Mutating a nanobody against a RelE/ParE family toxin

The surface this nanobody covered lay on a type II toxin-antitoxin system RelE/ParE family toxin from a Deltaproteobacteria bacterium. It took in the face of several strands, their connecting loops and the end of the chain, mixing nonpolar patches with charged side chains.

Target sequence: MKITLTEAFQRDAKTLAAPEQAALLEVLLKIPASLKDLHRHQGLGLRKIHASGVFEARVGLGLRIVFGYRENEIFLHRVGTHEDVRRYLKSL

Starting nanobody: QVQLQESGGGLVQPGGSLRLSCAASGTSIKDAVLGWYRQAPGKERELVASIKLGNRLKYAESVEGRFTISRDNVKNTLYLQMNSLKPEDTAMYYCRDILFESWGQGTQVTVSS

This is the structural model for those sequences.
Amino acid sequence: MKITLTEAFQRDAKTLAAPEQAALLEVLLKIPASLKDLHRHQGLGLRKIHASGVFEARVGLGLRIVFGYRENEIFLHRVGTHEDVRRYLKSL
Amino acid sequence: QVQLQESGGGLVQPGGSLRLSCAASGTSIKDAVLGWYRQAPGKERELVASIKLGNRLKYAESVEGRFTISRDNVKNTLYLQMNSLKPEDTAMYYCRDILFESWGQGTQVTVSS
């Protein structure tokens, strides 16, 4: 499974406080396995939100991560608040 | 393996028309976020036109009204119809699957008398 961090995602991640960065890392380690068995990711709230291959997951209590997934490739697009993610999704 | 292959470029006089094609393989473009970009010599690559989620179309201001982006889901091909071409449209044109940052090899468009 290949994971690519986009420049936008890297900028988002740098703005997070240390506990939030730790939560983000924990979620990133879980995403590959959770994509293989969507039933078993209740803590992540992992879901496919568009047929294009756009997915969303929870990061801690207040953050969301948005990424693309296809053919064993993951492209991390954004991480932020629910409002930040909603704004990004509307721009797609 | 996803591949994008552009074609249809060439030499054309000002005011002329071209239709660029981008054949996709290894994935369906039906629901993809797709775009055409161009790069003129000595300049940065810029977005020309895109098909966003929900089939919303976006065009660079410099080409709006002259260029039309479309896709054919049966042929799995993205198109750019380019009308009223100007010398300023001279560039290498690339198609892109935006969400996955996949690029084609490019096709040259040259507008000159």

Every structure and outcome here was computed, and none was measured in a laboratory. Residues are numbered sequentially along each chain, without an antibody numbering scheme.

At the start, the binder's CDR3 lay across the strands, CDR2 met the target's His50, Ser91 and terminal Leu92, and CDR1 touched its Ala51 and Ser52. Each candidate was made by mutating the reference, the best design so far, and was then compared with it.

In the predictions, G26R/L53I appeared to boost binding. Position 26 in CDR1 only grazed the target's Glu71, as glycine or arginine. In CDR2, Ile53 rested against the target's His50 and Leu92 as leucine had, though without the backbone hydrogen bond to Leu92. Elsewhere, the binder's Thr27 gained contact with the target's Arg70, and its Ser102 lost a hydrogen bond there. Neither mutation could be credited alone, and the pair became the reference.

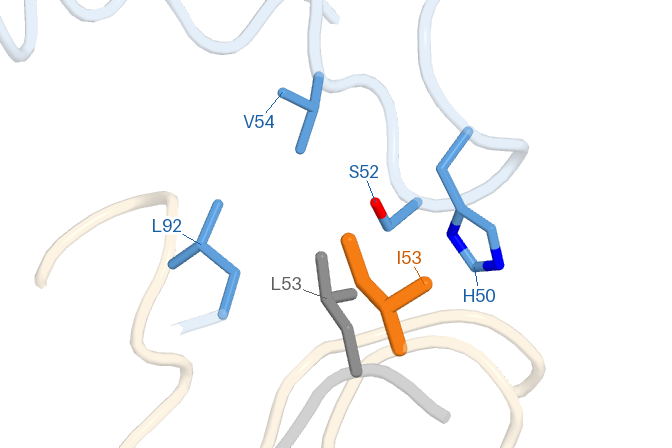
L53I beside target His50, Ser52, Val54 and Leu92, with the old side chain gray, the new one orange and target residues blue. Only one of the repeated predictions is pictured each time, with dashes for its possible hydrogen bonds; a bond that most other predictions lack is treated as absent in the text.

With L99E, predicted binding weakened sharply. Leu99 in CDR3 had nestled among the target's Ser52, Gly53, Val54, Gly68 and His77, with a backbone hydrogen bond to His77. The glutamate version could not be placed with confidence, probably because burying a charge in this largely nonpolar hollow is costly.

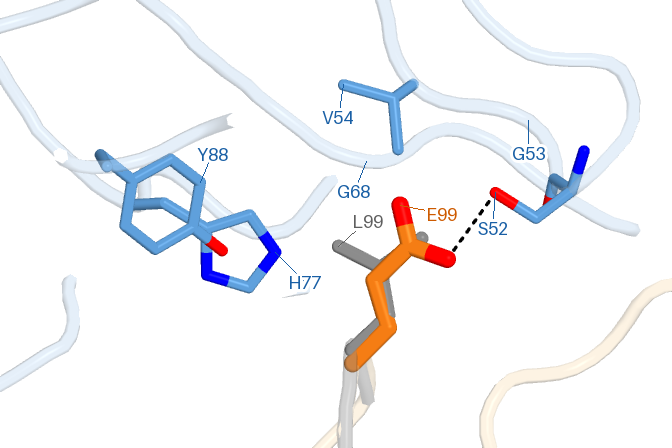
L99E among target Ser52, Gly53, Val54, Gly68 and His77.

What D31Y produced in the model was essentially unaltered binding. Aspartate and tyrosine at this CDR1 position both leaned on the target's Ala51, and the ring found no new partner. The reference stayed.

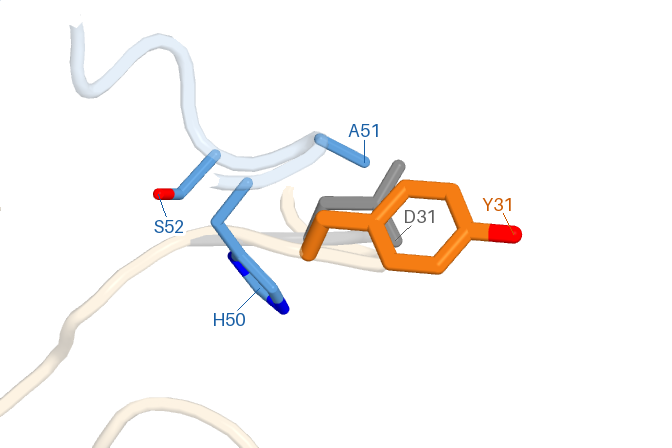
D31Y near target His50, Ala51 and Ser52.

D97E/F100W, applied to CDR3, yielded a looser predicted binder. Glu97 preserved the salt bridge to the target's Arg70. Trp100 kept phenylalanine's contacts with the target's Gly68, Tyr69, Arg70 and Phe75 and added Glu73, but the binder's Leu99 traded target Gly53 and Val54 for Leu92. Either larger side chain may have displaced the loop, and the pair was dropped.

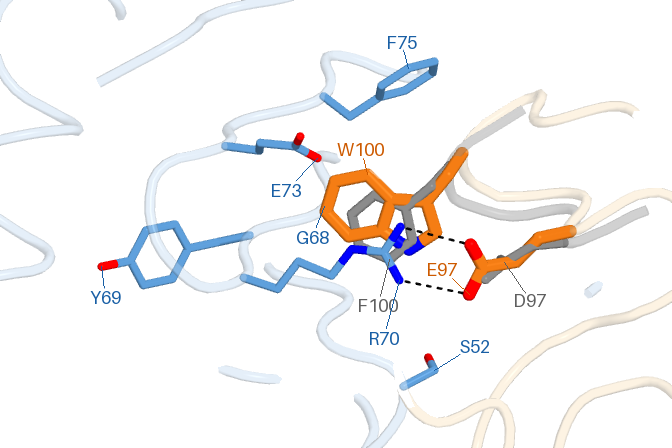
D97E/F100W with target Gly68, Tyr69, Arg70, Glu73 and Phe75.

According to the structural model, R26H/F100Y greatly decreased binding. His26, like arginine, merely brushed the target's Glu71. Tyr100 retained the ring contacts and added a hydrogen bond to the backbone of target Ser52, while the binder's Leu99 lost target Gly53 and Gly68. The hydroxyl may have crowded this spot, though the histidine could also have contributed.

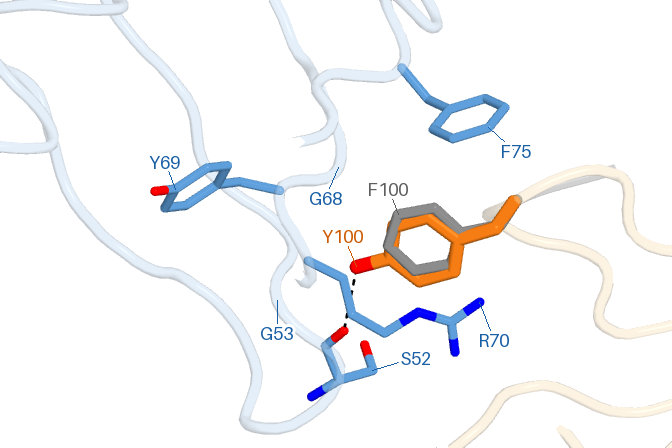
F100Y with target Ser52, Gly68, Tyr69, Arg70 and Phe75.

As for F100D, the binder was predicted to end up binding far worse. Phenylalanine had covered the target's Gly68, Tyr69, Arg70 and Phe75, whereas aspartate left the model with no reliable placement. Even with that arginine nearby, a small acid apparently could not replace a broad nonpolar ring.

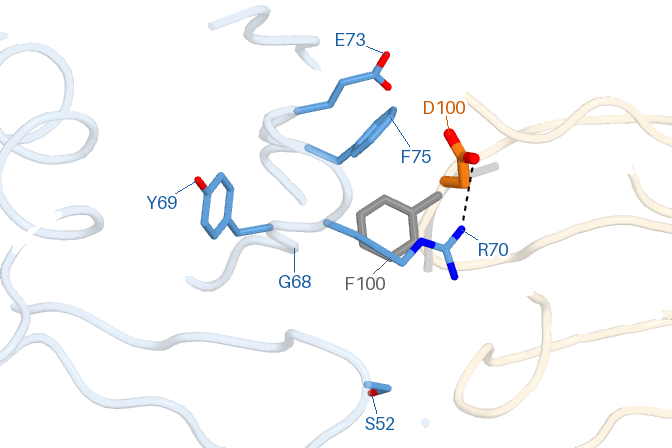
F100D with target Gly68, Tyr69, Arg70 and Phe75.

K52R appeared, by computation, to strengthen binding. Lysine and arginine at this CDR2 position both hydrogen-bonded to the backbone of the target's Ser91 and lay against its Leu92, so the contacts did not explain the gain. Arginine's broader charged group might have suited the end of the target chain better. This candidate became the reference.

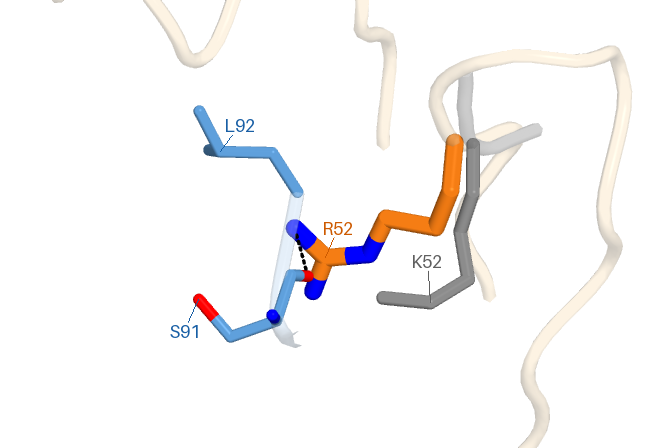
K52R beside target Ser91 and Leu92.

With D97L, modelled binding fell steeply. The CDR3 salt bridge to the target's Arg70 vanished, and leucine found no lasting partner. The binder's Thr27 also left that arginine, and its Leu99 lost target Ser52 and Gly68, suggesting that the charge pair had helped position its surroundings.

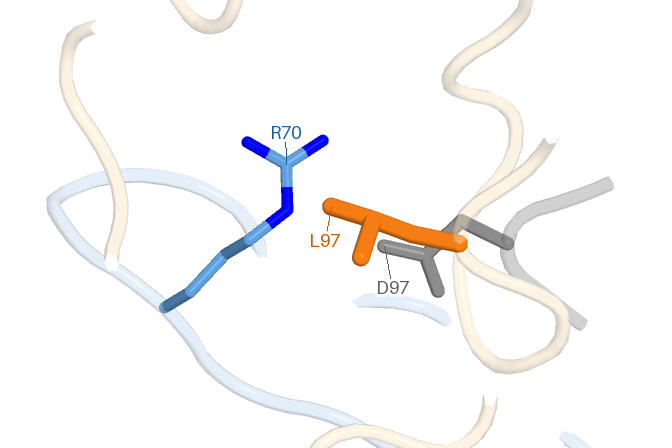
D97L near target Arg70.

What I53L/E101G produced was much weaker predicted binding. Leu53 matched isoleucine's contacts with the target's His50 and Leu92, including a backbone hydrogen bond present in this reference. Glu101 in CDR3 had lain against the target's Thr6 and Phe75, but glycine scarcely reached Phe75. Losing that side chain, and loosening the loop, seemed the likelier cause, although neither mutation was tested alone.

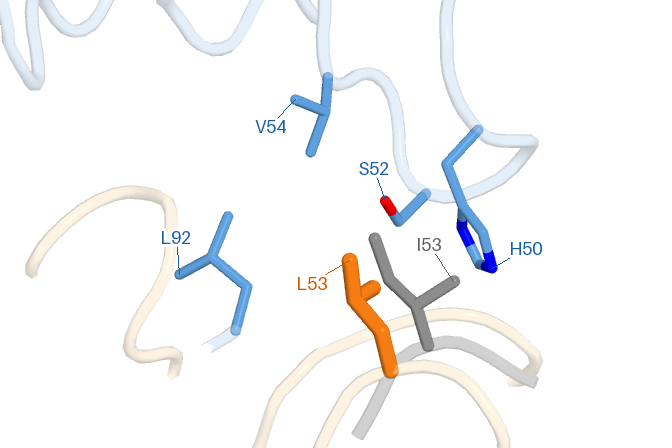
I53L among target His50, Ser52, Val54 and Leu92.

G54E, applied to CDR2, yielded a binder predicted to be about equivalent to the reference. Glycine had hardly touched the target's His50, and glutamate formed a hydrogen bond with it. The bond may have done little more than replace bonds to water, and the mutation was not kept.

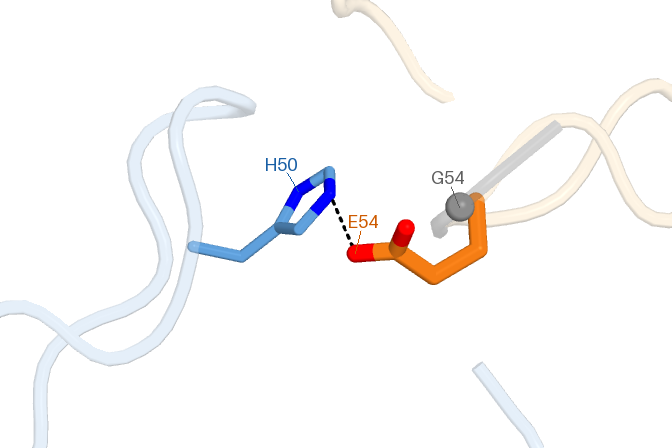
G54E beside target His50.

According to the model, D31S/G54N left binding largely unaffected. Ser31 touched the target's Ala51 as aspartate had, while Asn54 made backbone and side-chain hydrogen bonds to its His50. Added polar contact with this histidine again brought no evident benefit, so the reference stood.

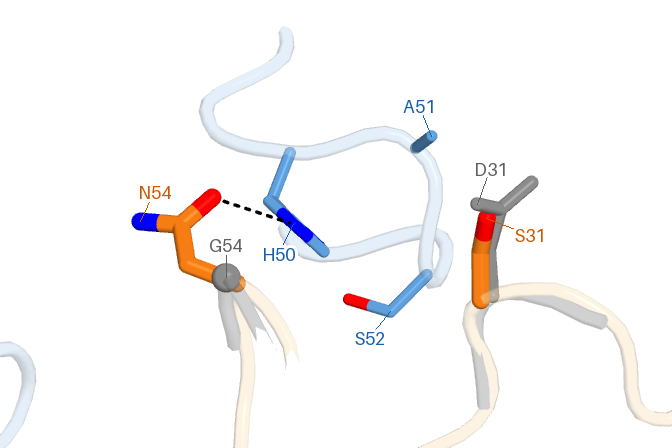
D31S/G54N near target His50, Ala51 and Ser52.

As for D31I/I53D, the binder ended up with far worse predicted binding. Ile31 extended its position's reach from the target's Ala51 to Ser52. Asp53 exchanged nonpolar contact with target His50 for a hydrogen bond and lost the backbone bond to Leu92. A new salt bridge between binder Arg26 and target Glu71 did not rescue the candidate. Since position 31 had tolerated other changes, the acid beside Leu92 was the stronger suspect.

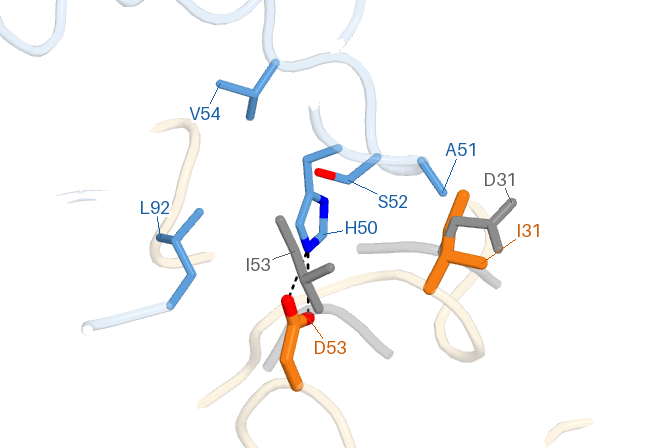
D31I/I53D with target His50, Ala51, Ser52 and Leu92.

In the predictions, V33I appeared to improve binding. Valine in CDR1 had only skimmed the target's Ser52, whereas isoleucine settled against both Ser52 and Leu92. The extra carbon plausibly filled a gap, outweighing the binder's Leu99 losing touch with that serine. This candidate became the reference.

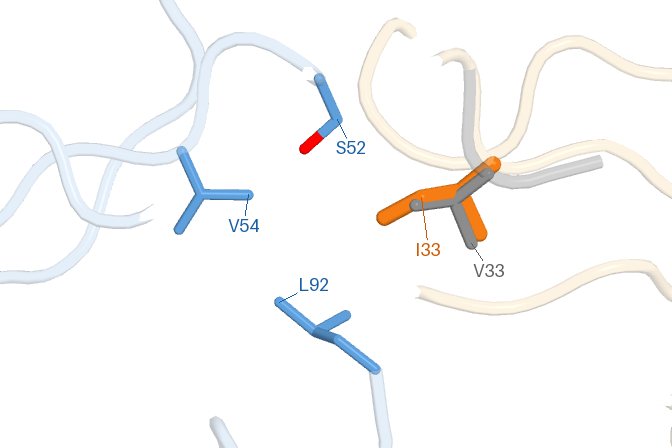
V33I beside target Ser52, Val54 and Leu92.

With I33E, computed binding weakened greatly. Glutamate gave up the target's Ser52 and only grazed its Leu92, and the binder's Leu99 lost its close fit against target Gly53, Gly68 and His77. A charge where isoleucine had fitted seemed to disturb the adjoining hollow too.

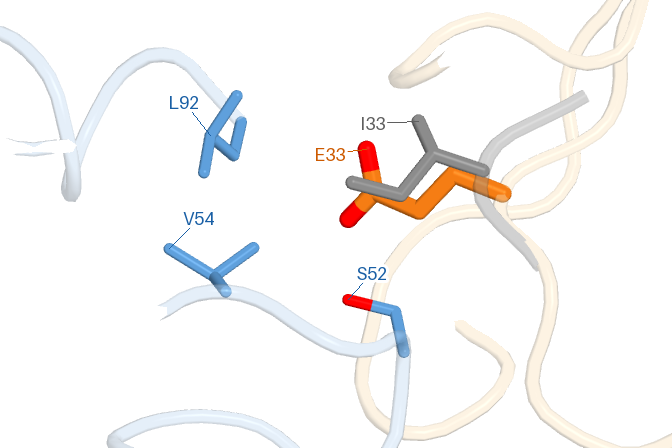
I33E beside target Ser52, Val54 and Leu92.

What I53T/R56W produced in CDR2 was far weaker modelled binding. Thr53 replaced isoleucine's nonpolar contacts with hydrogen bonds to the target's His50 and Leu92 backbone. Arg56 had also bonded to that backbone, but tryptophan made no stable contact. Either loss could have been responsible, and the new hydrogen bonds did not compensate.

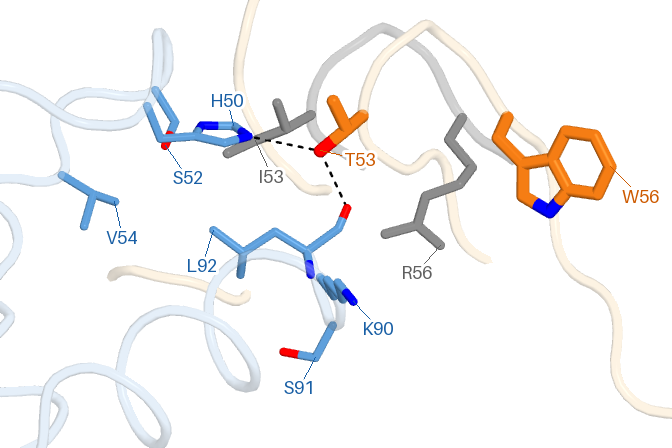
I53T/R56W with target His50, Lys90, Ser91 and Leu92.

L99Q, applied to CDR3, yielded a much looser binder in the model. Glutamine hydrogen-bonded to the target's Ser52 backbone and His77 and stayed against Gly68, but lost leucine's contacts with Gly53 and Val54. The binder's Glu101 also left target Thr6. Together with the glutamate result, this suggested that the hollow disfavored polar side chains even without a charge.

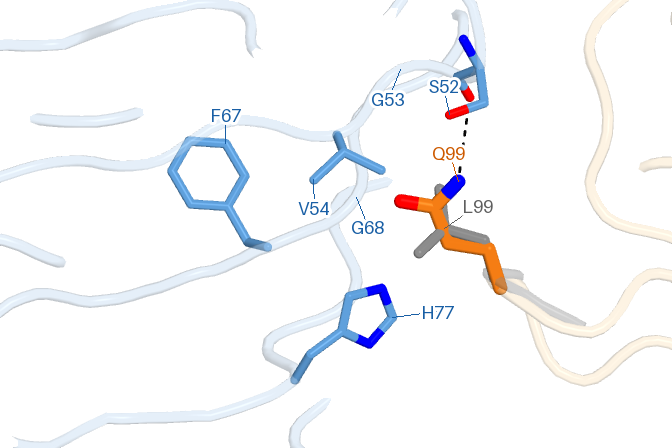
L99Q among target Ser52, Gly53, Val54, Gly68 and His77.

According to the model, D31Y, now made alongside Ile33 and Arg52 in the binder, left binding about the same. Tyrosine again touched only the target's Ala51, as aspartate did, and was not carried forward.

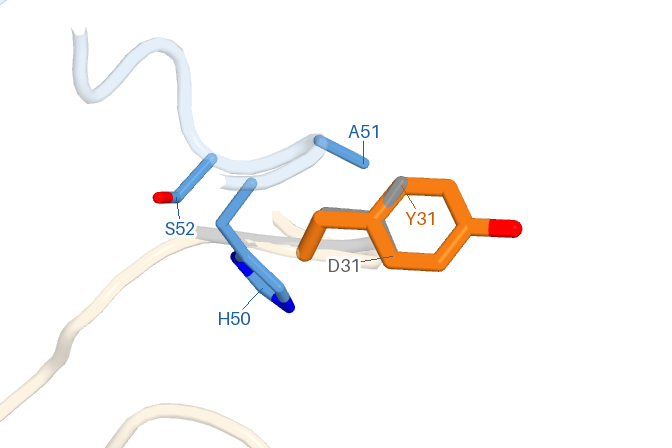
D31Y near target His50, Ala51 and Ser52.

The best design overall carried G26R/V33I/K52R/L53I. It was predicted to bind far better than the starting nanobody, with a confidently modelled interface.

Final nanobody: QVQLQESGGGLVQPGGSLRLSCAASRTSIKDAILGWYRQAPGKERELVASIRIGNRLKYAESVEGRFTISRDNVKNTLYLQMNSLKPEDTAMYYCRDILFESWGQGTQVTVSS

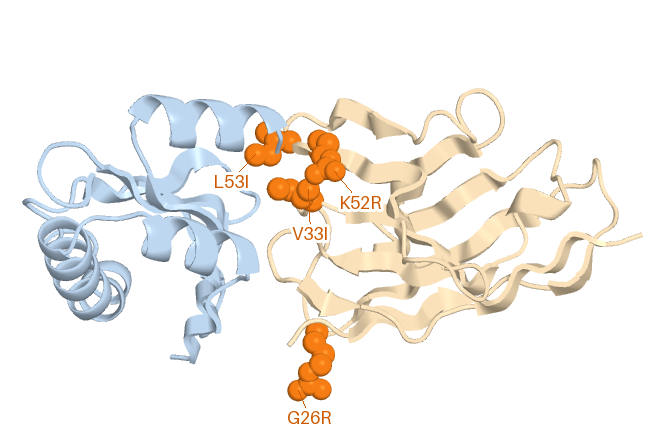
The whole final complex, with the target pale blue, the binder pale orange and side chains that differ from the start as orange spheres.

For this target, the predictions favored a nonpolar CDR3 center with acidic flanks. The binder's Leu99 filled the hollow at target Gly53, Val54, Gly68 and His77, its Phe100 covered target Gly68 through Arg70 and Phe75, and its Asp97 paired with target Arg70. The binder's Glu101, against target Thr6 and Phe75, looked worth keeping on less direct evidence.

Around the target's Leu92, the predictions favored isoleucine at binder position 33 and arginine at 52. A branched nonpolar residue at 53 and arginine at 56 were also favored, though only through paired mutations. Arg26 came along without demonstrating a role of its own, and positions 31 and 54 offered latitude but no predicted gain.

The changes to avoid were acids at binder positions 33, 99 and 100, glutamine at 99, loss of the acid at 97 and, less certainly, polar residues at 53 or larger rings at 100. Throughout, the predictions favored close nonpolar fit over extra hydrogen bonds gained at its expense.